# Exploring a nanobody interface with a Lunatimonas HPt domain

Target, an HPt domain-containing protein from Lunatimonas: MESIGRHIDYDKVEEMVEGDEEFRTQLFQAIQVAIRELQDTYAKGIMLKDMDMIRQARHKIKPTLFLFGLETLNRTLSDGKRLMSAGGMDQDFSDHLRSFMGVINELQEELEKFV

Starting binder, a nanobody (VHH): QVQLVESGGGLVQAGGSLRLSCAVSGRTSSLQTSGWFRQAPGKEREFVAGINRSGSETYVADSAKGRFTISRDNAKNSVYLQMDSLKPEDTALYYCAAAYSSDWIGVDTDILYAYWGQGTQVTVSS

Predicted structure:
């Protein structure tokens, strides 16, 4: 029985790796790099009020969200997109940033188990 | 689970020195930034100093600039805060914190730090 992950859909991961342990490690390392890049760019975009930076970060992570079933992160980014579309960048995003960082930190902790 | 444990606090006379240590344990390989924050009675928690994973870059808050030095020893999984020329205003509970973020623009922002210690008390008497 697969361990119950908080963020990663392990059925999707196992479907891709088909029991290849070296590939599994490489795949988790690639996810980890992608999530760190998202974390840095998205948080920075919010702090600098740079919508282009935020959009780029959202666009770049979409394949990772889909391939690994990162539903909580996807939902969090969608919530941010809705807030930003409705009120622009001159809002207080502290609560959203805190929610985003919470999800990211949990995901990073989960990924650490496999790298 | 990542754990941070501060030590080295205590009572010291103004003008004196203390060295704080932060032992970091658990799954730490992806943590990129370590920092020290402090909270004085009745005040909000404030950033003191930060250091990147390699130890090659540091940032020290203006209130501590020239007096405090942050460093690290990765072989011991430890982060240090050397505090010199201590003043009564430095009296506070000092927290060690660690983050997955590698971006310096947010180094002084407590929201970006994933893990926190319980704090060590520093008291500077006149």
């Amino acid at each position: 029985m697969e361990s119950i992950g908080r963020h990663i859909d392990y059925d999707k991961v196992e479907e891709m790796v088909e029991g290849d342990e070296e590939f599994r490690t490489q795949l988790f390392q690639a996810i980890q790099v992608a999530i760190r890049e998202l974390q840095d760019t998205y948080a920075k975009g919010i702090m600098l009020k740079d919508m282009d930076m935020i959009r780029q970060a959202r666009h770049k992570i979409k394949p990772t969200l889909f391939l690994f079933g990162l539903e909580t992160l996807n939902r969090t980014l969608s919530d941010g997109k809705r807030l930003m579309s409705a009120g622009g960048m001159d809002q207080d995003f502290s609560d959203h940033l805190r929610s985003f960082m919470g999800v990211i930190n949990e995901l990073q902790e989960e990924l650490e188990k496999f790298v | 689970q990542v754990q941070l444990v501060e030590s080295g606090g205590g009572l010291v006379q103004a003008g004196g020195s203390l060295r704080l240590s932060c032992a970091v344990s658990g799954r730490t390989s992806s943590l990129q930034t370590s920092g020290w924050f402090r909270q004085a009675p009745g005040k909000e928690r404030e950033f003191v100093a930060g250091i990147n994973r390699s130890g090659s870059e540091t940032y020290v808050a203006d209130s501590a600039k020239g007096r405090f030095t942050i460093s690290r020893d990765n072989a011991k999984n430890s982060v240090y805060l050397q505090m010199d020329s201590l003043k009564p205003e430095d009296t506070a509970l000092y927290y060690c914190a660690a983050a997955y973020s590698s971006d310096w623009i947010g180094v002084d922002t407590d929201i970006l730090y994933a893990y926190w210690g319980q704090g060590t008390q520093v008291t500077v008497s006149s």

The site is helical. The nanobody's CDR1 loop meets target R36, E112 and K113, while CDR3 reaches from the acidic D40 across a largely nonpolar patch that includes M47, L48, L97 and M101. Numbering is sequential along each chain and follows no antibody scheme.

All structures and outcomes here are computed rather than measured. Each variant makes one swap in the current lead, the best design so far, and is compared with it.

## Q32R in CDR1

The binder with Q32R is predicted to be comparable to the starting design. Binder Q32 rests against target R36, and arginine keeps that contact while bringing two positive charges close together. Any repulsion seems tolerable, perhaps because both side chains are flexible. The swap is not kept.

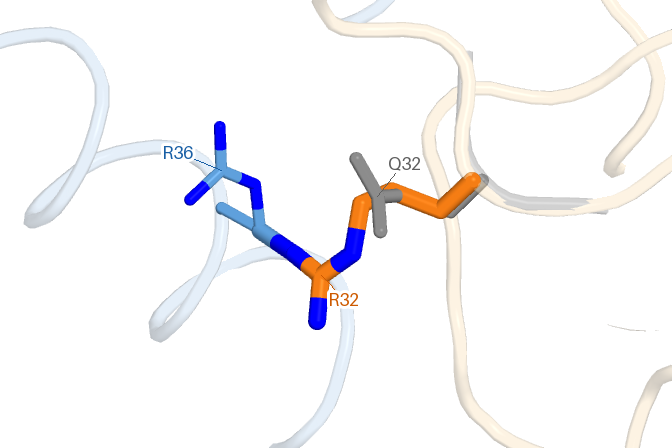
Q32R beside target R36, with the old side chain gray, the new one orange and target residues blue. These views use one predicted model apiece and draw its polar contacts as dashes; only those that persist from model to model count as bonds in the text.

## T109N in CDR3

Provided T109N is present, the binder's hold on the target is expected to tighten. Threonine lies against target M47, whereas asparagine only grazes M47 and L97. Elsewhere, binder Q32, S102 and I105 lose contacts with target R36, D40 and K44, respectively, and binder D103 comes near the like-charged D40. These contacts do not explain the gain. The variant becomes the current lead.

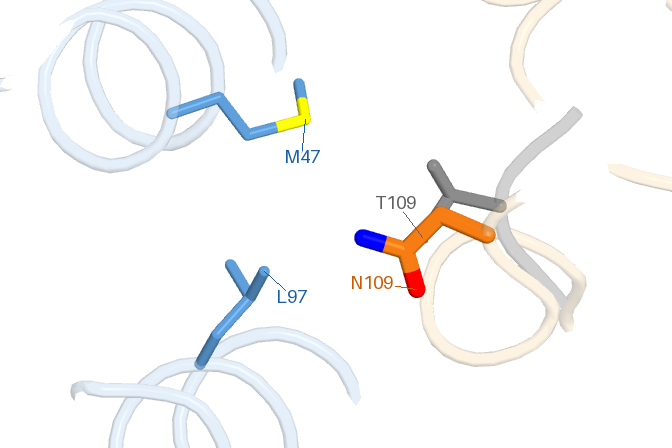
T109N with target M47 and L97.

## I105Y in CDR3

My read of the prediction for I105Y is a probable gain in affinity. In the current lead, isoleucine has no steady partner, but tyrosine settles against target K44, M47 and L48. Its broad ring plausibly suits these nonpolar side chains and the hydrocarbon stem of lysine. Binder S102 also hydrogen-bonds to target D40 again, binder L112 meets target M101, and the like-charge approach at D103 disappears. The swap is carried forward.

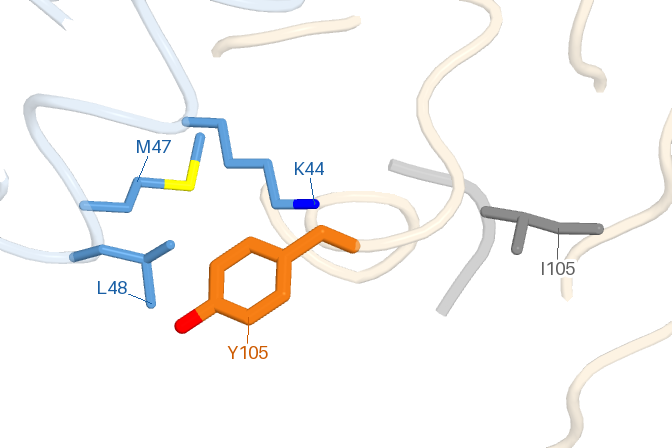
I105Y with target K44, M47 and L48, the old binder laid onto the new pose.

## S101D in CDR3

Within the binder, the S101D change sharply decreases predicted affinity. Serine hydrogen-bonds to target D40, and aspartate would put a negative charge beside that carboxylate. Repulsion is a reasonable inference, although the variant has no reliable modelled placement from which to read new contacts. Serine stays.

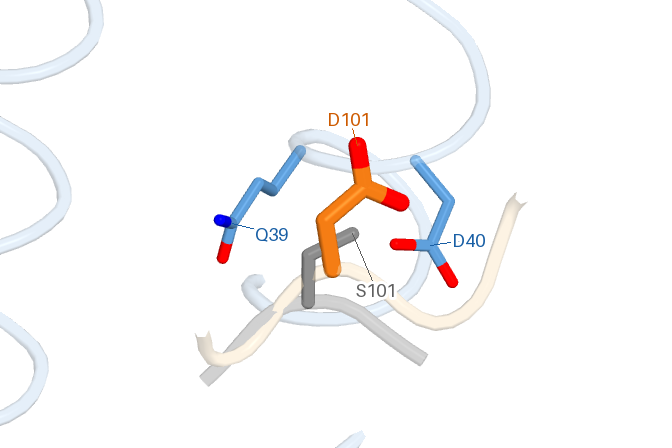
S101D with target Q39 and D40.

## S30G in CDR1

If the binder undergoes S30G, its complex is predicted to form more readily. Glycine gives up serine's side-chain hydrogen bonds to target Q32 and E112 but keeps the backbone bond to E112. Binder D103 also gains a backbone hydrogen bond to target D40. A smaller, more flexible residue may let the loop sit more comfortably against the helix. This variant becomes the current lead.

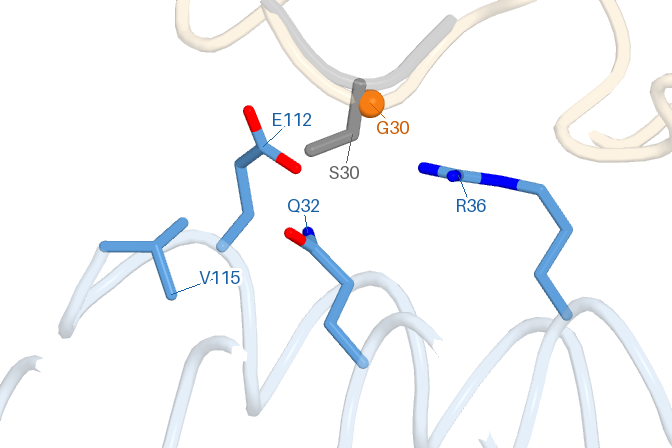
S30G with target Q32, R36, E112 and V115.

## I111T in CDR3

Per the model, I111T probably leaves recognition of the target intact. Threonine, branched like isoleucine but smaller and more polar, still meets target L97 and R98 and adds M101. Binder Y100 gains contact with target E112, while binder L112 leaves target M47 and D103 loses its backbone bond. The changes may roughly cancel, and isoleucine is retained.

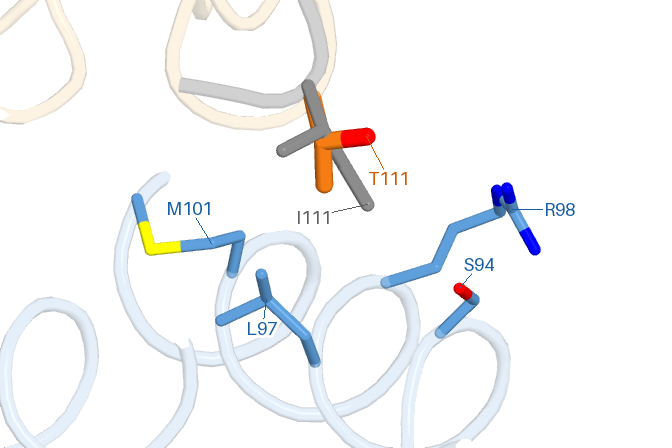
I111T with target S94, L97, R98 and M101.

## S102Y in CDR3

The binder with S102Y is predicted to be far weaker than the current lead. Serine hydrogen-bonds to target D40 through both backbone and side chain. Tyrosine keeps only the backbone bond and leans against target R36, while binder S29 loses its backbone bond to target E112. The ring seems a poor substitute for a short hydroxyl that can reach D40, and the swap is dropped.

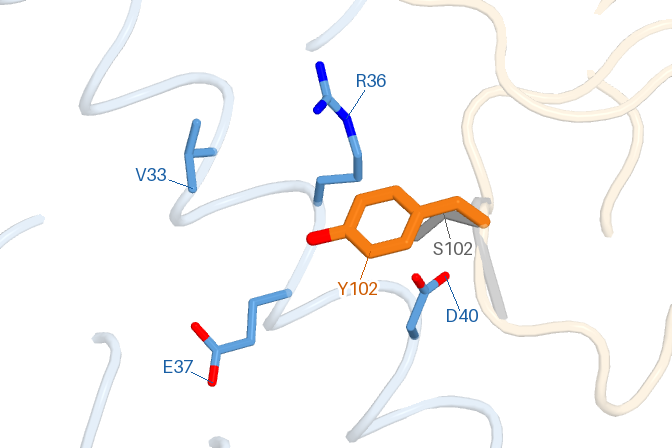
S102Y with target V33, R36, E37 and D40.

## Y115Q in CDR3

With Y115Q in place, the binder's modelled hold loosens. Both residues hydrogen-bond to target E109, and binder Y100 even gains contact with E109, so the contacts leave the loss unexplained. The rigid ring might support the loop in a way glutamine cannot. Tyrosine stays.

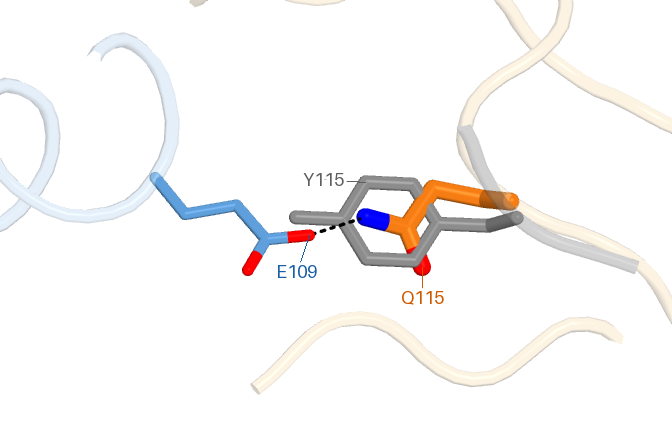
Y115Q with target E109.

## D103Y in CDR3

For D103Y, I read the prediction as probably no real difference. Aspartate touches target D40 and bonds to it through the backbone. Tyrosine loses that bond and lies against D40 and K44, while binder Y105 loses its contacts with target K44, M47 and L48. The new ring may simply replace what its neighbor gives up. The current lead is unchanged.

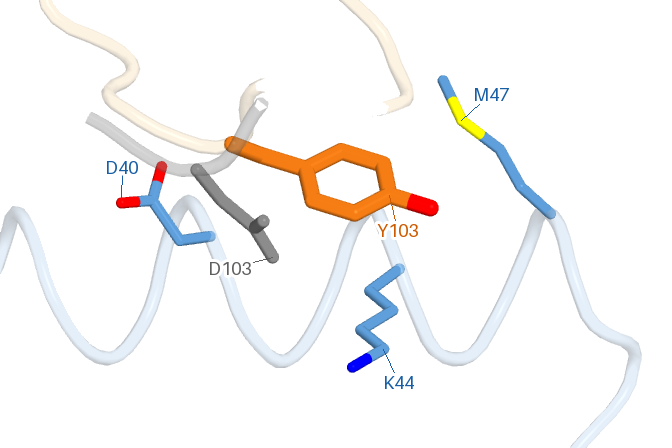
D103Y with target D40, K44 and M47.

## S101K in CDR3

The S101K change leaves the binder's predicted affinity about where it was. Lysine might seem a natural partner for target D40, yet it only brushes Q39 and D40, replacing serine's hydrogen bond with no salt bridge. Binder L112 picks up target L97. Opposite charge alone appears insufficient here, and the swap is not adopted.

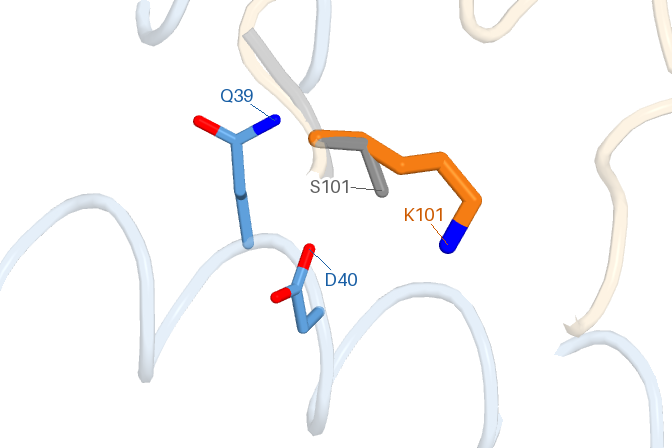
S101K with target Q39 and D40.

## I111L in CDR3

If the binder undergoes I111L, the complex is expected to form about as readily. Leucine covers target L97 and R98 just as isoleucine does, though binder L112 loses target M47. Together with the threonine variant, this suggests some freedom in side-chain shape at 111. Isoleucine stays.

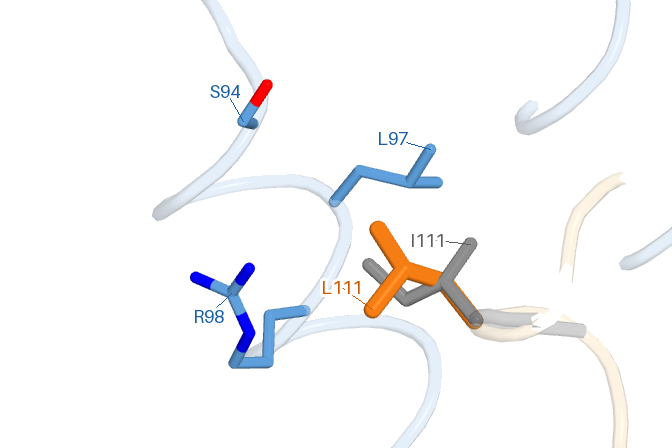
I111L with target S94, L97 and R98.

## S102R in CDR3

Per the model, S102R probably impairs recognition. Arginine trades serine's hydrogen bonds for a salt bridge with target D40, but also presses against the positively charged target R36. Binder D103 loses its backbone bond as well. Since tyrosine also fares worse, this position seems to prefer a small hydrogen-bonding residue, and serine is kept.

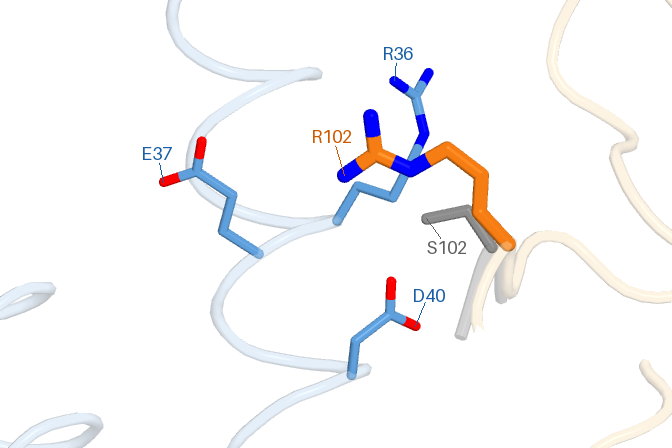
S102R with target R36, E37 and D40.

## L112A in CDR3

The binder with L112A comes out weaker than the current lead in the prediction. Leucine nestles against target M47 and M101, whereas alanine makes only glancing contact with Q39, M101 and N105. Binder N109 also loses M47. Shortening the side chain probably leaves the methionines poorly covered, so leucine remains.

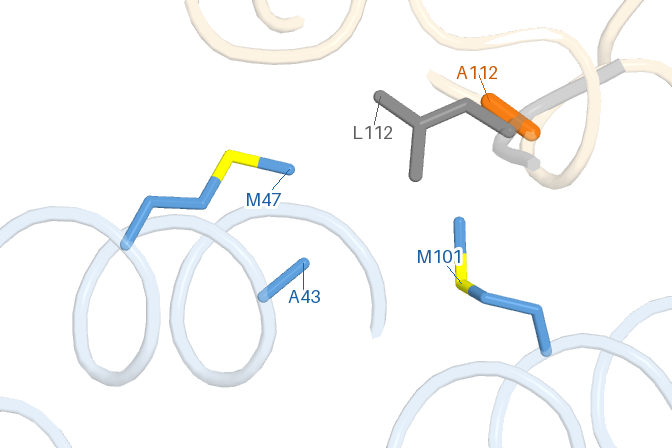
L112A with target A43, M47 and M101.

## G30H in CDR1

Provided G30H is present, the hold is predicted to loosen greatly. Histidine keeps glycine's backbone bond to target E112, adds hydrogen bonds to target Q32 and E112, and touches V115. Binder R27, Y100 and I111 gain contacts too, but S29 and D103 lose backbone bonds and L112 leaves target M47.

The added contacts would not suggest such a loss. Still, glycine outranks both serine and histidine, hinting that bulk here disturbs how the loops sit. Glycine stays.

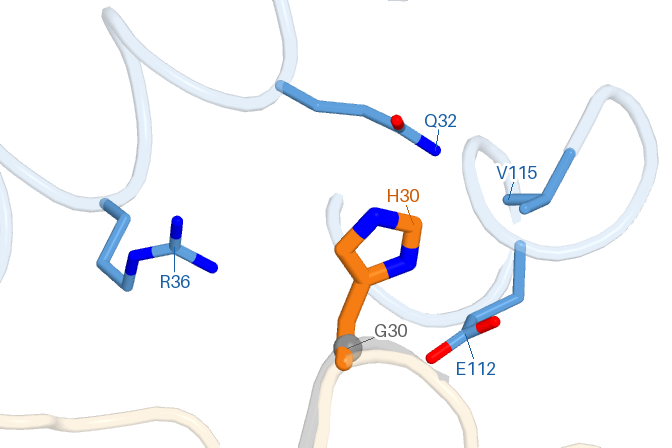
G30H with target Q32, R36, E112 and V115.

## Y100D in CDR3

My read of the model on Y100D is a large loss in affinity. Tyrosine rests on target Q108, but with aspartate the complex has no dependable predicted arrangement. Removing the ring and placing a negative charge near target E109 and E112 could both contribute, and this variant cannot separate the two. The swap is discarded.

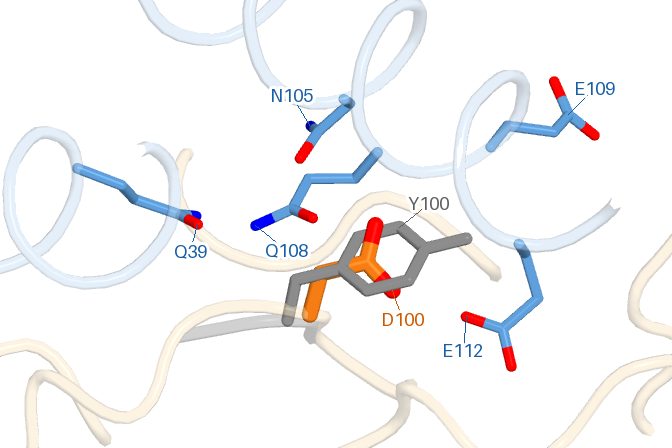
Y100D with target Q39, N105, Q108, E109 and E112, the variant laid onto the earlier design's pose.

## S101Y in CDR3

Within the binder, the S101Y change greatly increases predicted affinity. Tyrosine exchanges serine's hydrogen bond to target D40 for contact across Q39, D40 and A43. Binder Y100 gains a backbone bond to target Q39, and I111 reaches target M101. Binder S29 and D103 lose backbone bonds, and binder Q32 leaves target R36.

Given the aspartate and lysine results, a broad, uncharged surface seems to suit this stretch of helix better than either charge. The variant becomes the current lead.

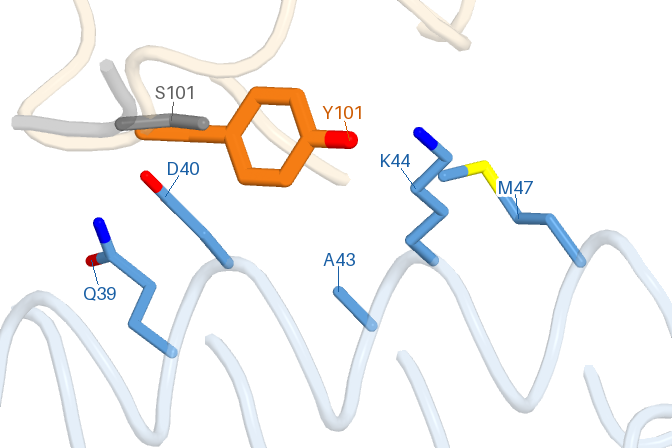
S101Y with target Q39, D40, A43, K44 and M47.

## The final design

The best design overall combines S30G, S101Y, I105Y and T109N. It ranks far above the start in predicted binding, and its interface is modelled with confidence.

Final sequence: QVQLVESGGGLVQAGGSLRLSCAVSGRTSGLQTSGWFRQAPGKEREFVAGINRSGSETYVADSAKGRFTISRDNAKNSVYLQMDSLKPEDTALYYCAAAYYSDWYGVDNDILYAYWGQGTQVTVSS

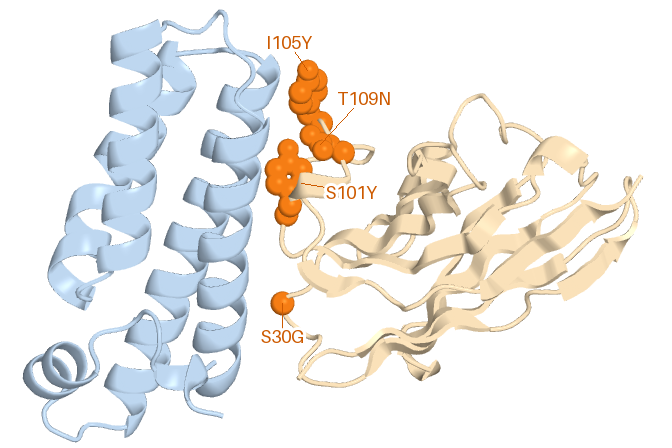
The whole final complex, with the target pale blue, the binder pale orange and side chains that differ from the start as orange spheres.

## What this target wants from a binder

The predictions favor a CDR3 that covers the helices with aromatic and nonpolar side chains. Binder Y101 spans target Q39, D40 and A43, Y105 covers K44, M47 and L48, and L112 meets M47 and M101. Binder Y100 lies on target N105 and Q108, and Y115 bonds to E109. Asparagine is preferred over threonine at 109, for unclear reasons.

Small residues are favored at two positions: serine at 102, bonding to target D40, and glycine at 30, whose backbone bonds to target E112. Binder positions 32, 103 and 111 tolerate the swaps tried, although D103 forms a salt bridge with target K44 in the final model.

The predictions argue against aspartate at 100 or 101, bulky residues at 30 or 102, alanine at 112 and glutamine at 115.